A protein surface rich in glycine, alanine and other short residues offers a binder few large side chains to grip, and any polar group buried against it has to give up its water. That was the chemical problem at this site on a BON domain-containing protein from Alphaproteobacteria, where a helix runs through a loop and a short helical turn into a strand. The binder was a nanobody (VHH) of 122 residues. Every structure and outcome described here was predicted by computation, and none comes from an assay.

Target sequence: MTVDETLQTNVLAELGCGPSVTAGHIGVTTKGGIVTLSGHVRNYMEKHAAERAAGRVKGVRTVVDQIEVRLPDHARRTDDESAATVVERLD

Starting nanobody: QVQLAESGGGLVQAGGSLRLSCAASGRKPILPGMGWFRQAPGKERDFVAGISVFGGSAYYADSVKGRFTITRDNYKNTLYLQMDSLKPEDTAVYYCKGGDGPYKEGIIRTVWGQGTLVTVSS

Modelled complex:
């Protein structure tokens, strides 16, 4: 396996084995230590958790988080949709 | 599509032990990572433990550290949870979680088993 394939596999494993995403469809691409996350999750907390989980994987230099949040209309109080671009990283 | 089947649940007295198994089957039976979750009556499904297939890392919720051990047999495509020093608070339906998808294409989708009930009596 190439370095990029190994990195992708490790990111996939981290997303699969942890608490970060419990319902979702995540795409992972890797090139030169840059991990791009795509797909969708059900809320912003899962989006940020997935980004952080990917960032913990050894060899990841940068995470490009392109995950879309697809909400039930009434599910999140902080789901001010994309308007929350300056949301503090609360962990 | 990957299918997950849990087994090993049952009734046990506090202080006792159980070993849960989760057999993975389907077109791509080796998953990058797997984990255990549990759901007590009236509560949300909570993380218990997870393990990476390739990285070998194991993760545990604070409430089970030192009592539970997650392992995986890659030959059998089976995930295990050894539960020791069980407490009534551990009573729950335990679910196996995995990721499915064409990981060659970098895709992972969450897959759940049907659950196995663990009851710990005082």
């Amino acid at each position: 396996m190439t370095v990029d394939e190994t990195l992708q596999t490790n990111v996939l494993a981290e997303l699969g084995c942890g608490p970060s995403v419990t319902a979702g469809h995540i795409g992972v691409t890797t090139k030169g230590g840059i991990v791009t996350l795509s797909g969708h999750v059900r809320n912003y907390m899962e989006k940020h958790a997935a980004e952080r989980a990917a960032g913990r994987v050894k060899g990841v230099r940068t995470v490009v988080d392109q995950i879309e949040v697809r909400l039930p209309d009434h599910a999140r109080r902080t789901d001010d949709e994309s308007a929350a671009t300056v949301v503090e990283r609360l962990d | 599509q990957v299918q997950l089947a849990e087994s090993g649940g049952g009734l046990v007295q506090a202080g006792g032990s159980l070993r849960l198994s989760c057999a993975a089957s389907g077109r791509k039976p080796i998953l990058p990572g797997m984990g255990w979750f549990r759901q007590a009556p009236g509560k949300e499904r909570d993380f218990v433990a997870g393990i990476s297939v390739f990285g070998g890392s194991a993760y545990y919720a604070d409430s089970v550290k030192g009592r539970f051990t997650i392992t995986r047999d890659n030959y059998k495509n089976t995930l295990y949870l050894q539960m020791d020093s069980l407490k009534p608070e551990d009573t729950a339906v335990y679910y196996c979680k995995g990721g499915d998808g064409p990981y060659k294409e970098g895709i992972i989708r969450t897959v759940w088993g049907q659950g196995t009930l663990v009851t710990v009596s005082s």

Residues are numbered sequentially along each chain, with no antibody numbering scheme. In the starting model, the binder's Pro32 in CDR1 and Tyr59 in CDR2 met the target helix, Pro32 at Leu12 and Ala13 and Tyr59 at Glu14 and Cys17. Framework residues Phe37, Phe47 and Trp112, along with Lys97 in CDR3, faced the target loop from Gly18 to Thr22. Further along CDR3, Gly106, Ile108 and Thr110 made backbone hydrogen bonds with the target's Val28, Ile26 and Gly24, respectively. A script chose the swaps, and each variant was built on the best design so far and compared with it.

The first variant combined Pro32Ile, Ser52Asn, Tyr103Arg and Ile107Arg, and it ranked higher than the start. In CDR1, Ile32 kept proline's contacts with the target's Leu12 and Ala13 and also reached Thr9. In CDR2, Ser52 had only grazed the helix, whereas the longer Asn52 lay against the target's Ala13 and hydrogen-bonded to Glu14. In CDR3, Arg107 extended the old contact with the target's His25 to Ile26, while Arg103 found no lasting partner in place of tyrosine's faint touch on Gln8 and Leu12.

The pose shifted as well. The binder's Phe54 met the target's Ala13, Tyr59 gained a hydrogen bond to the target's Arg56, and Lys97 traded the target backbone at Gly18 and Val21 for that at Gly16. Framework Phe37 left the target's Thr22. No single swap could be credited, and all four were carried forward.

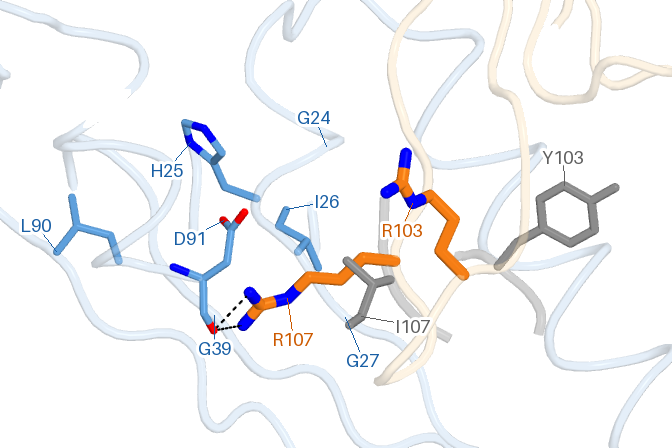
Ile107Arg and Tyr103Arg with target residues including His25, Ile26 and Gly27; old side chains are gray, new ones orange and target residues blue. In every panel, a dashed line is a polar contact in that particular model; only those that persist from model to model count as bonds in the text.

Asp100Leu, in CDR3, had a negative predicted effect and was dropped. Neither side chain made a sustained contact with the target. Elsewhere, Tyr59 settled against the target's Arg56 and Arg107 bonded to the backbone of the target's His25, while the binder's Pro102 lost touch with the target's Gln8. These shifts did not clearly explain the result. Aspartate may simply have suited the shape or water exposure of the loop better than leucine.

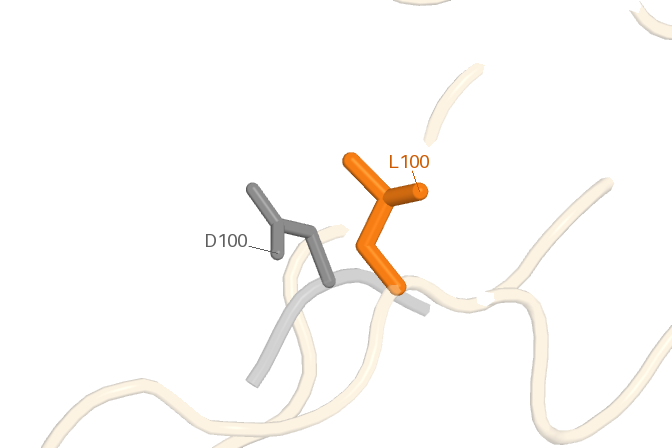
Asp100Leu, with no target residue near enough to be drawn.

With Tyr59Phe, the modelled interaction got weaker. The CDR2 tyrosine had hydrogen-bonded to the target's Glu14 and Arg56 while resting against Glu14 and Cys17. Phenylalanine, the same ring without a hydroxyl, kept only the Cys17 contact, and the binder's Pro102 again left the target's Gln8. A ring lying beside these charged residues probably needed a polar group to engage them. Tyr59 stayed.

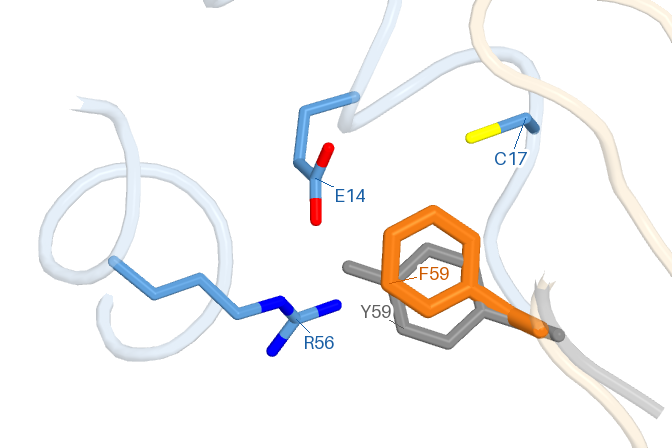
Tyr59Phe with the target's Glu14, Cys17 and Arg56.

Gly33Gln, Glu105Asp, Gly106Asn and Arg107Lys were tried together, and the variant ranked far lower. The complex could not be placed with confidence, so there were no new contacts to read. Beforehand, Gly33 in CDR1 had sat close to the target's Ala13, Gly16 and Cys17. In CDR3, Glu105 had brushed the target's Gly27 and Val28, Gly106 had paired with the Val28 backbone, and Arg107 had lain on His25 and Ile26. Replacing glycines so near the target could have caused crowding, but the cause was not isolated. None of these swaps was kept.

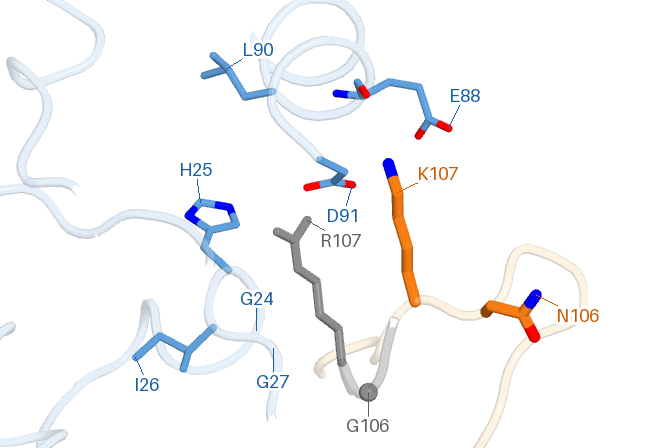
Gly106Asn and Arg107Lys, laid onto the earlier design's pose, with target residues including His25, Ile26 and Gly27.

Gly33Ala alone increased predicted affinity and was carried forward. Where glycine had hardly reached the target's Ala13, Gly16 and Cys17, the added methyl group fitted against all of them. Small residues on a helix face leave a shallow hollow, and alanine seemed to be a good size for this one. The binder's Tyr59 also gained packing on the target's Arg56, Pro102 moved from the target's Gln8 to Thr9, and Lys97 lost its bond to the backbone of the target's Gly16.

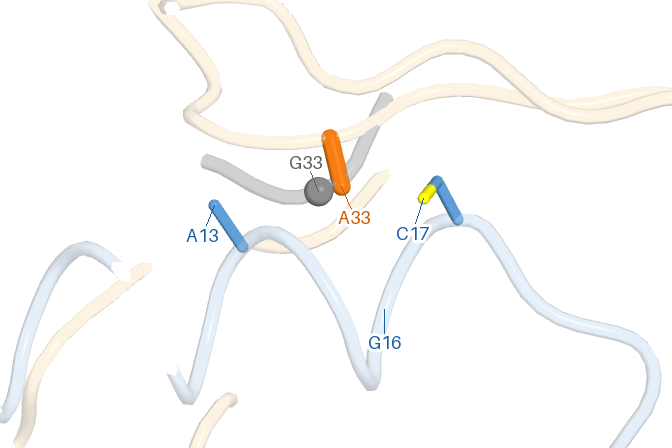
Gly33Ala with the target's Ala13, Gly16 and Cys17.

Ile108Thr, in CDR3, was computed to be strongly unfavorable and was discarded. Both residues touched the target's Leu12, so the contacts alone did not account for the loss. Threonine is branched like isoleucine, but it is shorter and carries a hydroxyl. It probably covered the leucine less fully and put a polar group in nonpolar surroundings.

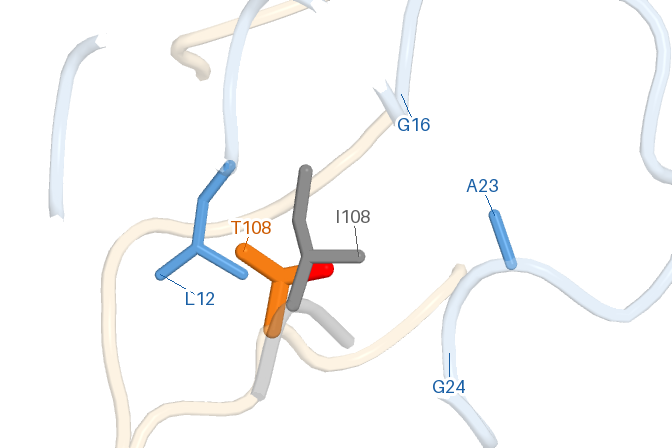
Ile108Thr with the target's Leu12, Gly16, Ala23 and Gly24.

Predicted affinity decreased sharply with Tyr59Asp, which was not kept. No reliable pose emerged. Tyrosine had been lying against the target's Glu14, Cys17 and Arg56 and hydrogen-bonding to both charged residues. Aspartate might in principle pair with the arginine, but it is much shorter, has no ring and would bring a negative charge toward the glutamate. Lost reach and repulsion were both plausible causes.

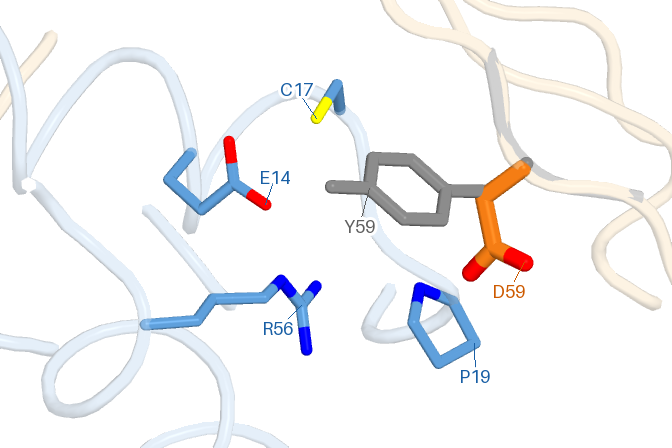
Tyr59Asp, laid onto the earlier design's pose, with the target's Glu14, Cys17, Pro19 and Arg56.

A variant carrying Gly50Leu, Lys97Trp, Pro102Asp and Arg107Lys ranked far below the best design so far. Its placement on the target was uncertain. Gly50 in CDR2 had been just within reach of the target's Cys17. In CDR3, Lys97 had bonded to the backbone of the target's Ser20, Pro102 had rested on Thr9 and Leu12, and Arg107 had bonded to the His25 backbone. The swaps added bulk, removed lysine's amino group and put a charge beside a target leucine. Their effects could not be separated, and the set was dropped.

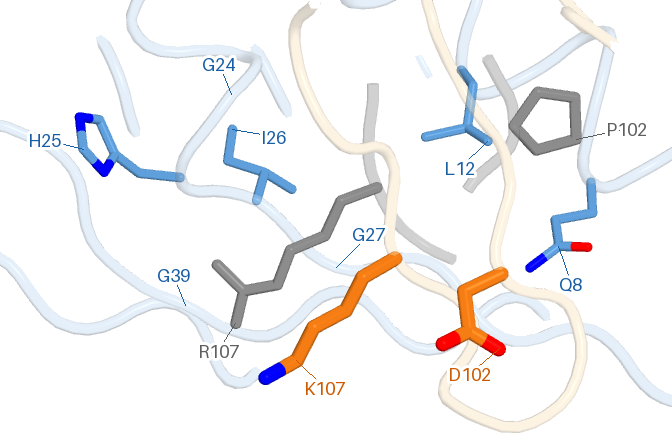
Arg107Lys and Pro102Asp with target residues including Gln8, Leu12, His25 and Ile26.

For Gly50Glu, the predicted effect was strongly negative, and glycine was retained. The variant gave no dependable pose. Glycine's light contact with the target's Cys17 might have suggested a gap to fill, but it could equally have meant that the target passed too close for a side chain to fit. Glutamate would have brought both bulk and a charge that is costly to bury.

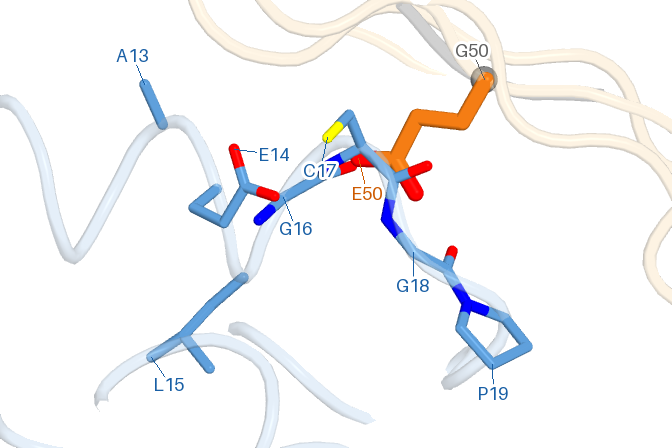
Gly50Glu, laid onto the earlier design's pose, with the target's Ala13 through Pro19.

Phe54Ile, in CDR2, made the modelled interaction stronger and became part of the best design so far. By this stage phenylalanine touched only the target's Thr9, whereas isoleucine lay against both Thr9 and Ala13. Those residues are one turn apart on the same helix face, and a compact aliphatic side chain seemed to span them better than a flat ring.

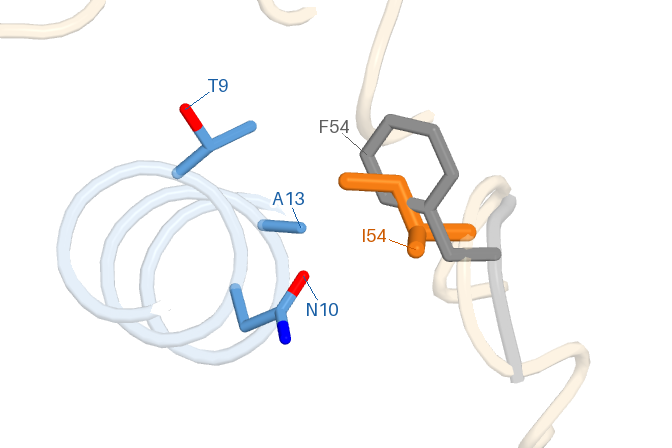
Phe54Ile with the target's Thr9, Asn10 and Ala13.

Thr110Asp, in CDR3, was computed to be favorable and was kept. In the design it was made from, threonine only skimmed the target's Gly24. Aspartate rested against the target's Thr22 and hydrogen-bonded to the backbone of Ala23 and Gly24. Backbone NH groups at the start of a helical turn often lack partners, and a short carboxylate is well suited to capping them, which may explain the gain. The binder's Arg107 also reached the target's Gly27 and Ile108 reached Ala23, while Asn52 lost a contact with the target's Cys17.

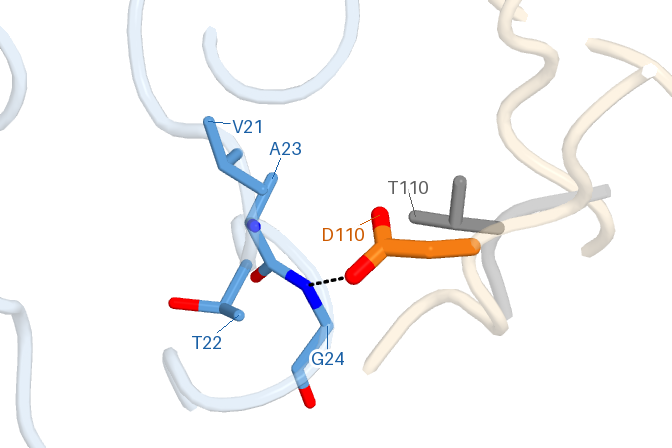
Thr110Asp with the target's Val21, Thr22, Ala23 and Gly24.

Gly99Ala, also in CDR3, left predicted affinity essentially unchanged. Glycine had no persistent contact with the target, and alanine only just reached the target's Gly16. The methyl group appeared to be tolerated without burying enough surface to matter, and the design kept Gly99.

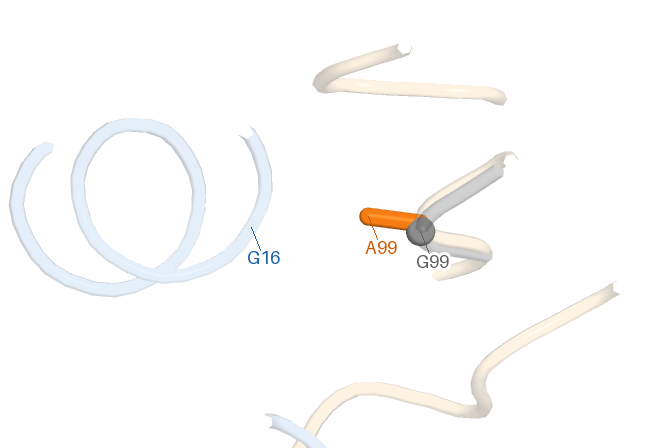
Gly99Ala with the target's Gly16.

The predicted effect of Ile54Leu was neutral. Leucine lay against the target's Thr9 and Ala13, just as isoleucine had. The two are equal in size and differ in where they branch, so this patch seemed to favor a medium aliphatic group without being particular about its shape. Ile54 remained.

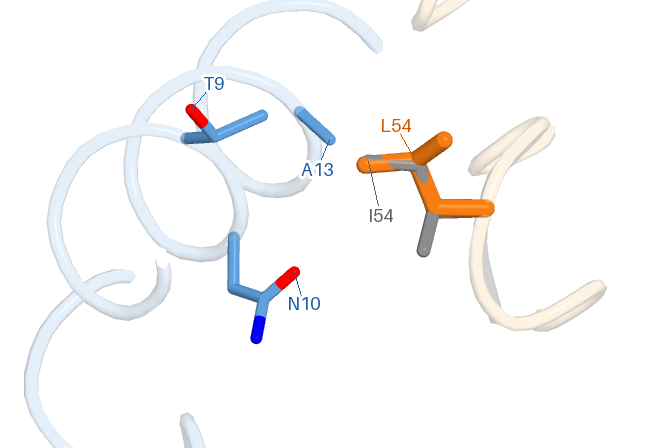
Ile54Leu with the target's Thr9, Asn10 and Ala13.

With Gly50Val, the modelled interaction got much weaker, and the swap was rejected. The pose beside the target's Cys17 could no longer be predicted reliably. Valine is uncharged and fairly small, so charge alone could not explain the losses at this position. Lack of room, or a backbone shape that depended on glycine, fitted both this result and the one with glutamate.

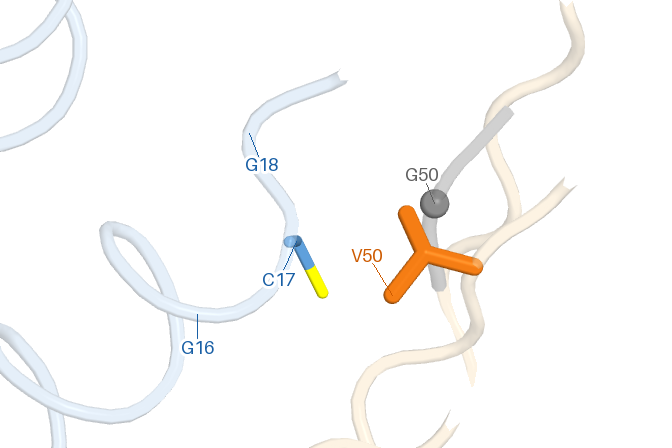
Gly50Val with the target's Gly16, Cys17 and Gly18.

Asn52Gly ranked lower, so Asn52 stayed. Removing the side chain removed its packing on the target's Ala13 and its hydrogen bond to Glu14, leaving only a glancing contact with Cys17. This suggested that the asparagine, first introduced as part of a group, was useful in its own right, although its advantage over the original serine was never tested alone.

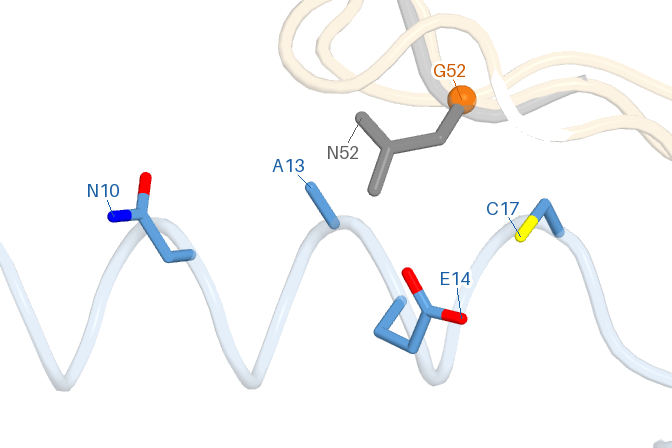
Asn52Gly with the target's Asn10, Ala13, Glu14 and Cys17.

The combination of Gly50Tyr, Ile51Val, Tyr59Pro and Ile108Tyr was computed to be highly unfavorable and was set aside. It yielded no trustworthy pose. The binder's Gly50 and Ile51 had both grazed the target's Cys17, Tyr59 had engaged the target's Glu14, Cys17 and Arg56, and Ile108 had lain against the target's Leu12 and Ala23. Binder positions 50, 59 and 108 had each proved sensitive to single swaps, so several explanations were possible, and nothing could be concluded about Ile51Val.

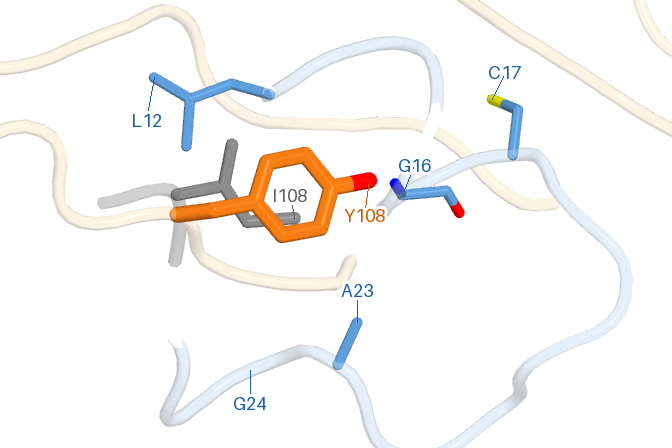
Ile108Tyr with the target's Leu12, Gly16, Cys17, Ala23 and Gly24.

Gly106Lys decreased predicted affinity and was not carried forward. Lysine preserved the backbone hydrogen bond with the target's Val28 and added packing on Gly27 and Thr29, but the binder's Asp110 lost its contact with the target's Thr22. The added contacts did not pay off, perhaps because a side chain here strained the way CDR3 lay along the strand.

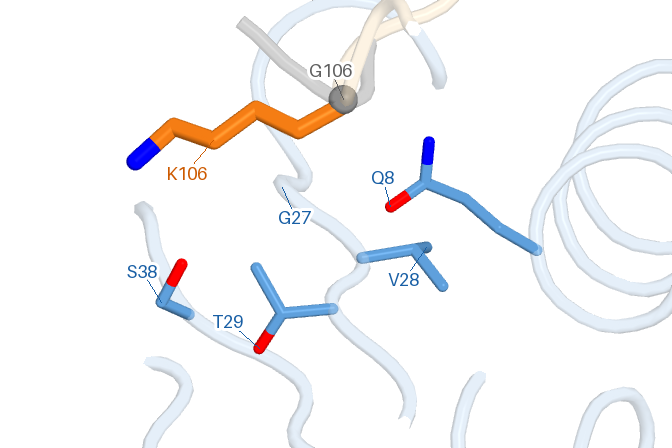
Gly106Lys with target residues including Gly27, Val28 and Thr29.

Tyr59His ranked about level with the best design so far, which kept its tyrosine. Histidine held on to the hydrogen bond with the target's Glu14 but gave up the bond to Arg56 and the packing on Glu14, Cys17 and Arg56. The binder's Ser57 formed a new hydrogen bond to the same glutamate, which may have compensated. Taken with the phenylalanine and aspartate results, this pointed to a ring that can donate a hydrogen bond to the target's Glu14 as the useful feature.

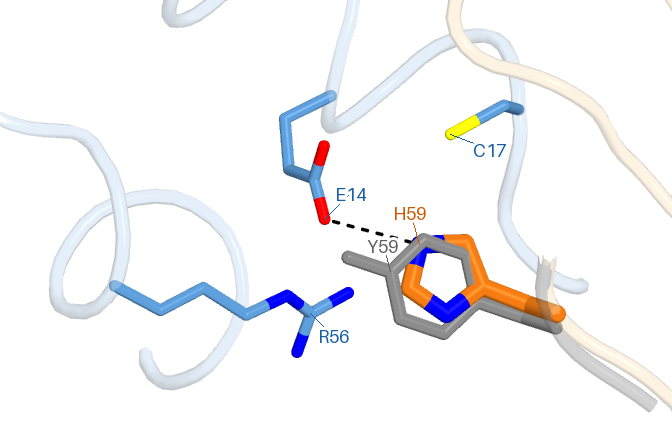
Tyr59His with the target's Glu14, Cys17 and Arg56.

The best design overall carried Pro32Ile, Gly33Ala, Ser52Asn, Phe54Ile, Tyr103Arg, Ile107Arg and Thr110Asp. It ranked far higher than the starting nanobody, and its interface was predicted with confidence.

Final nanobody: QVQLAESGGGLVQAGGSLRLSCAASGRKPILIAMGWFRQAPGKERDFVAGINVIGGSAYYADSVKGRFTITRDNYKNTLYLQMDSLKPEDTAVYYCKGGDGPRKEGRIRDVWGQGTLVTVSS

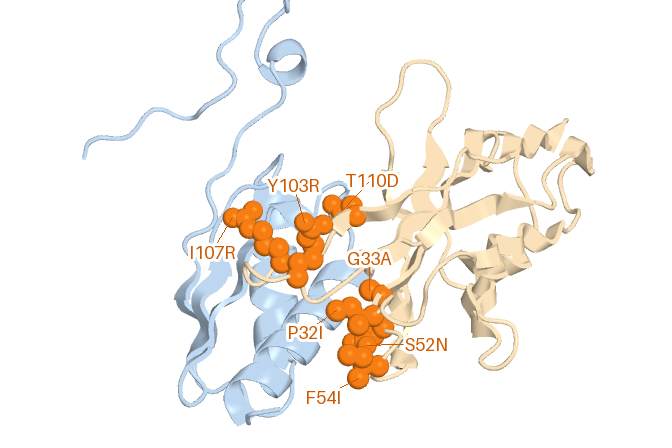
The whole final complex, with the target pale blue, the binder pale orange and the side chains that differ from the start shown as orange spheres.

Against the target's helix face at Thr9, Leu12, Ala13, Gly16 and Cys17, the predictions favored closely fitting nonpolar side chains: alanine at binder position 33, isoleucine or leucine at 54 and isoleucine at 108, with Ile32 and Pro102 alongside. The target's Glu14 was best served by hydrogen-bond donors, namely asparagine at binder position 52 and tyrosine or histidine at 59. Aspartate at binder position 110 suited the backbone of the target's Ala23 and Gly24, and glycine at 106 suited the pairing with Val28, next to Arg107 on the target's His25 to Gly27.

The binder's Phe37, Phe47, Lys97 and Trp112 held the target loop from Gly18 to Val21, and its Glu44 formed a salt bridge with the target's Arg42, though none of these was tested alone. On the binder, the predictions argued against replacing Gly50, putting lysine at 106 or threonine at 108, losing the donor at 52 or 59, bringing an acid to 59, and placing leucine at 100, where it had no target surface to cover.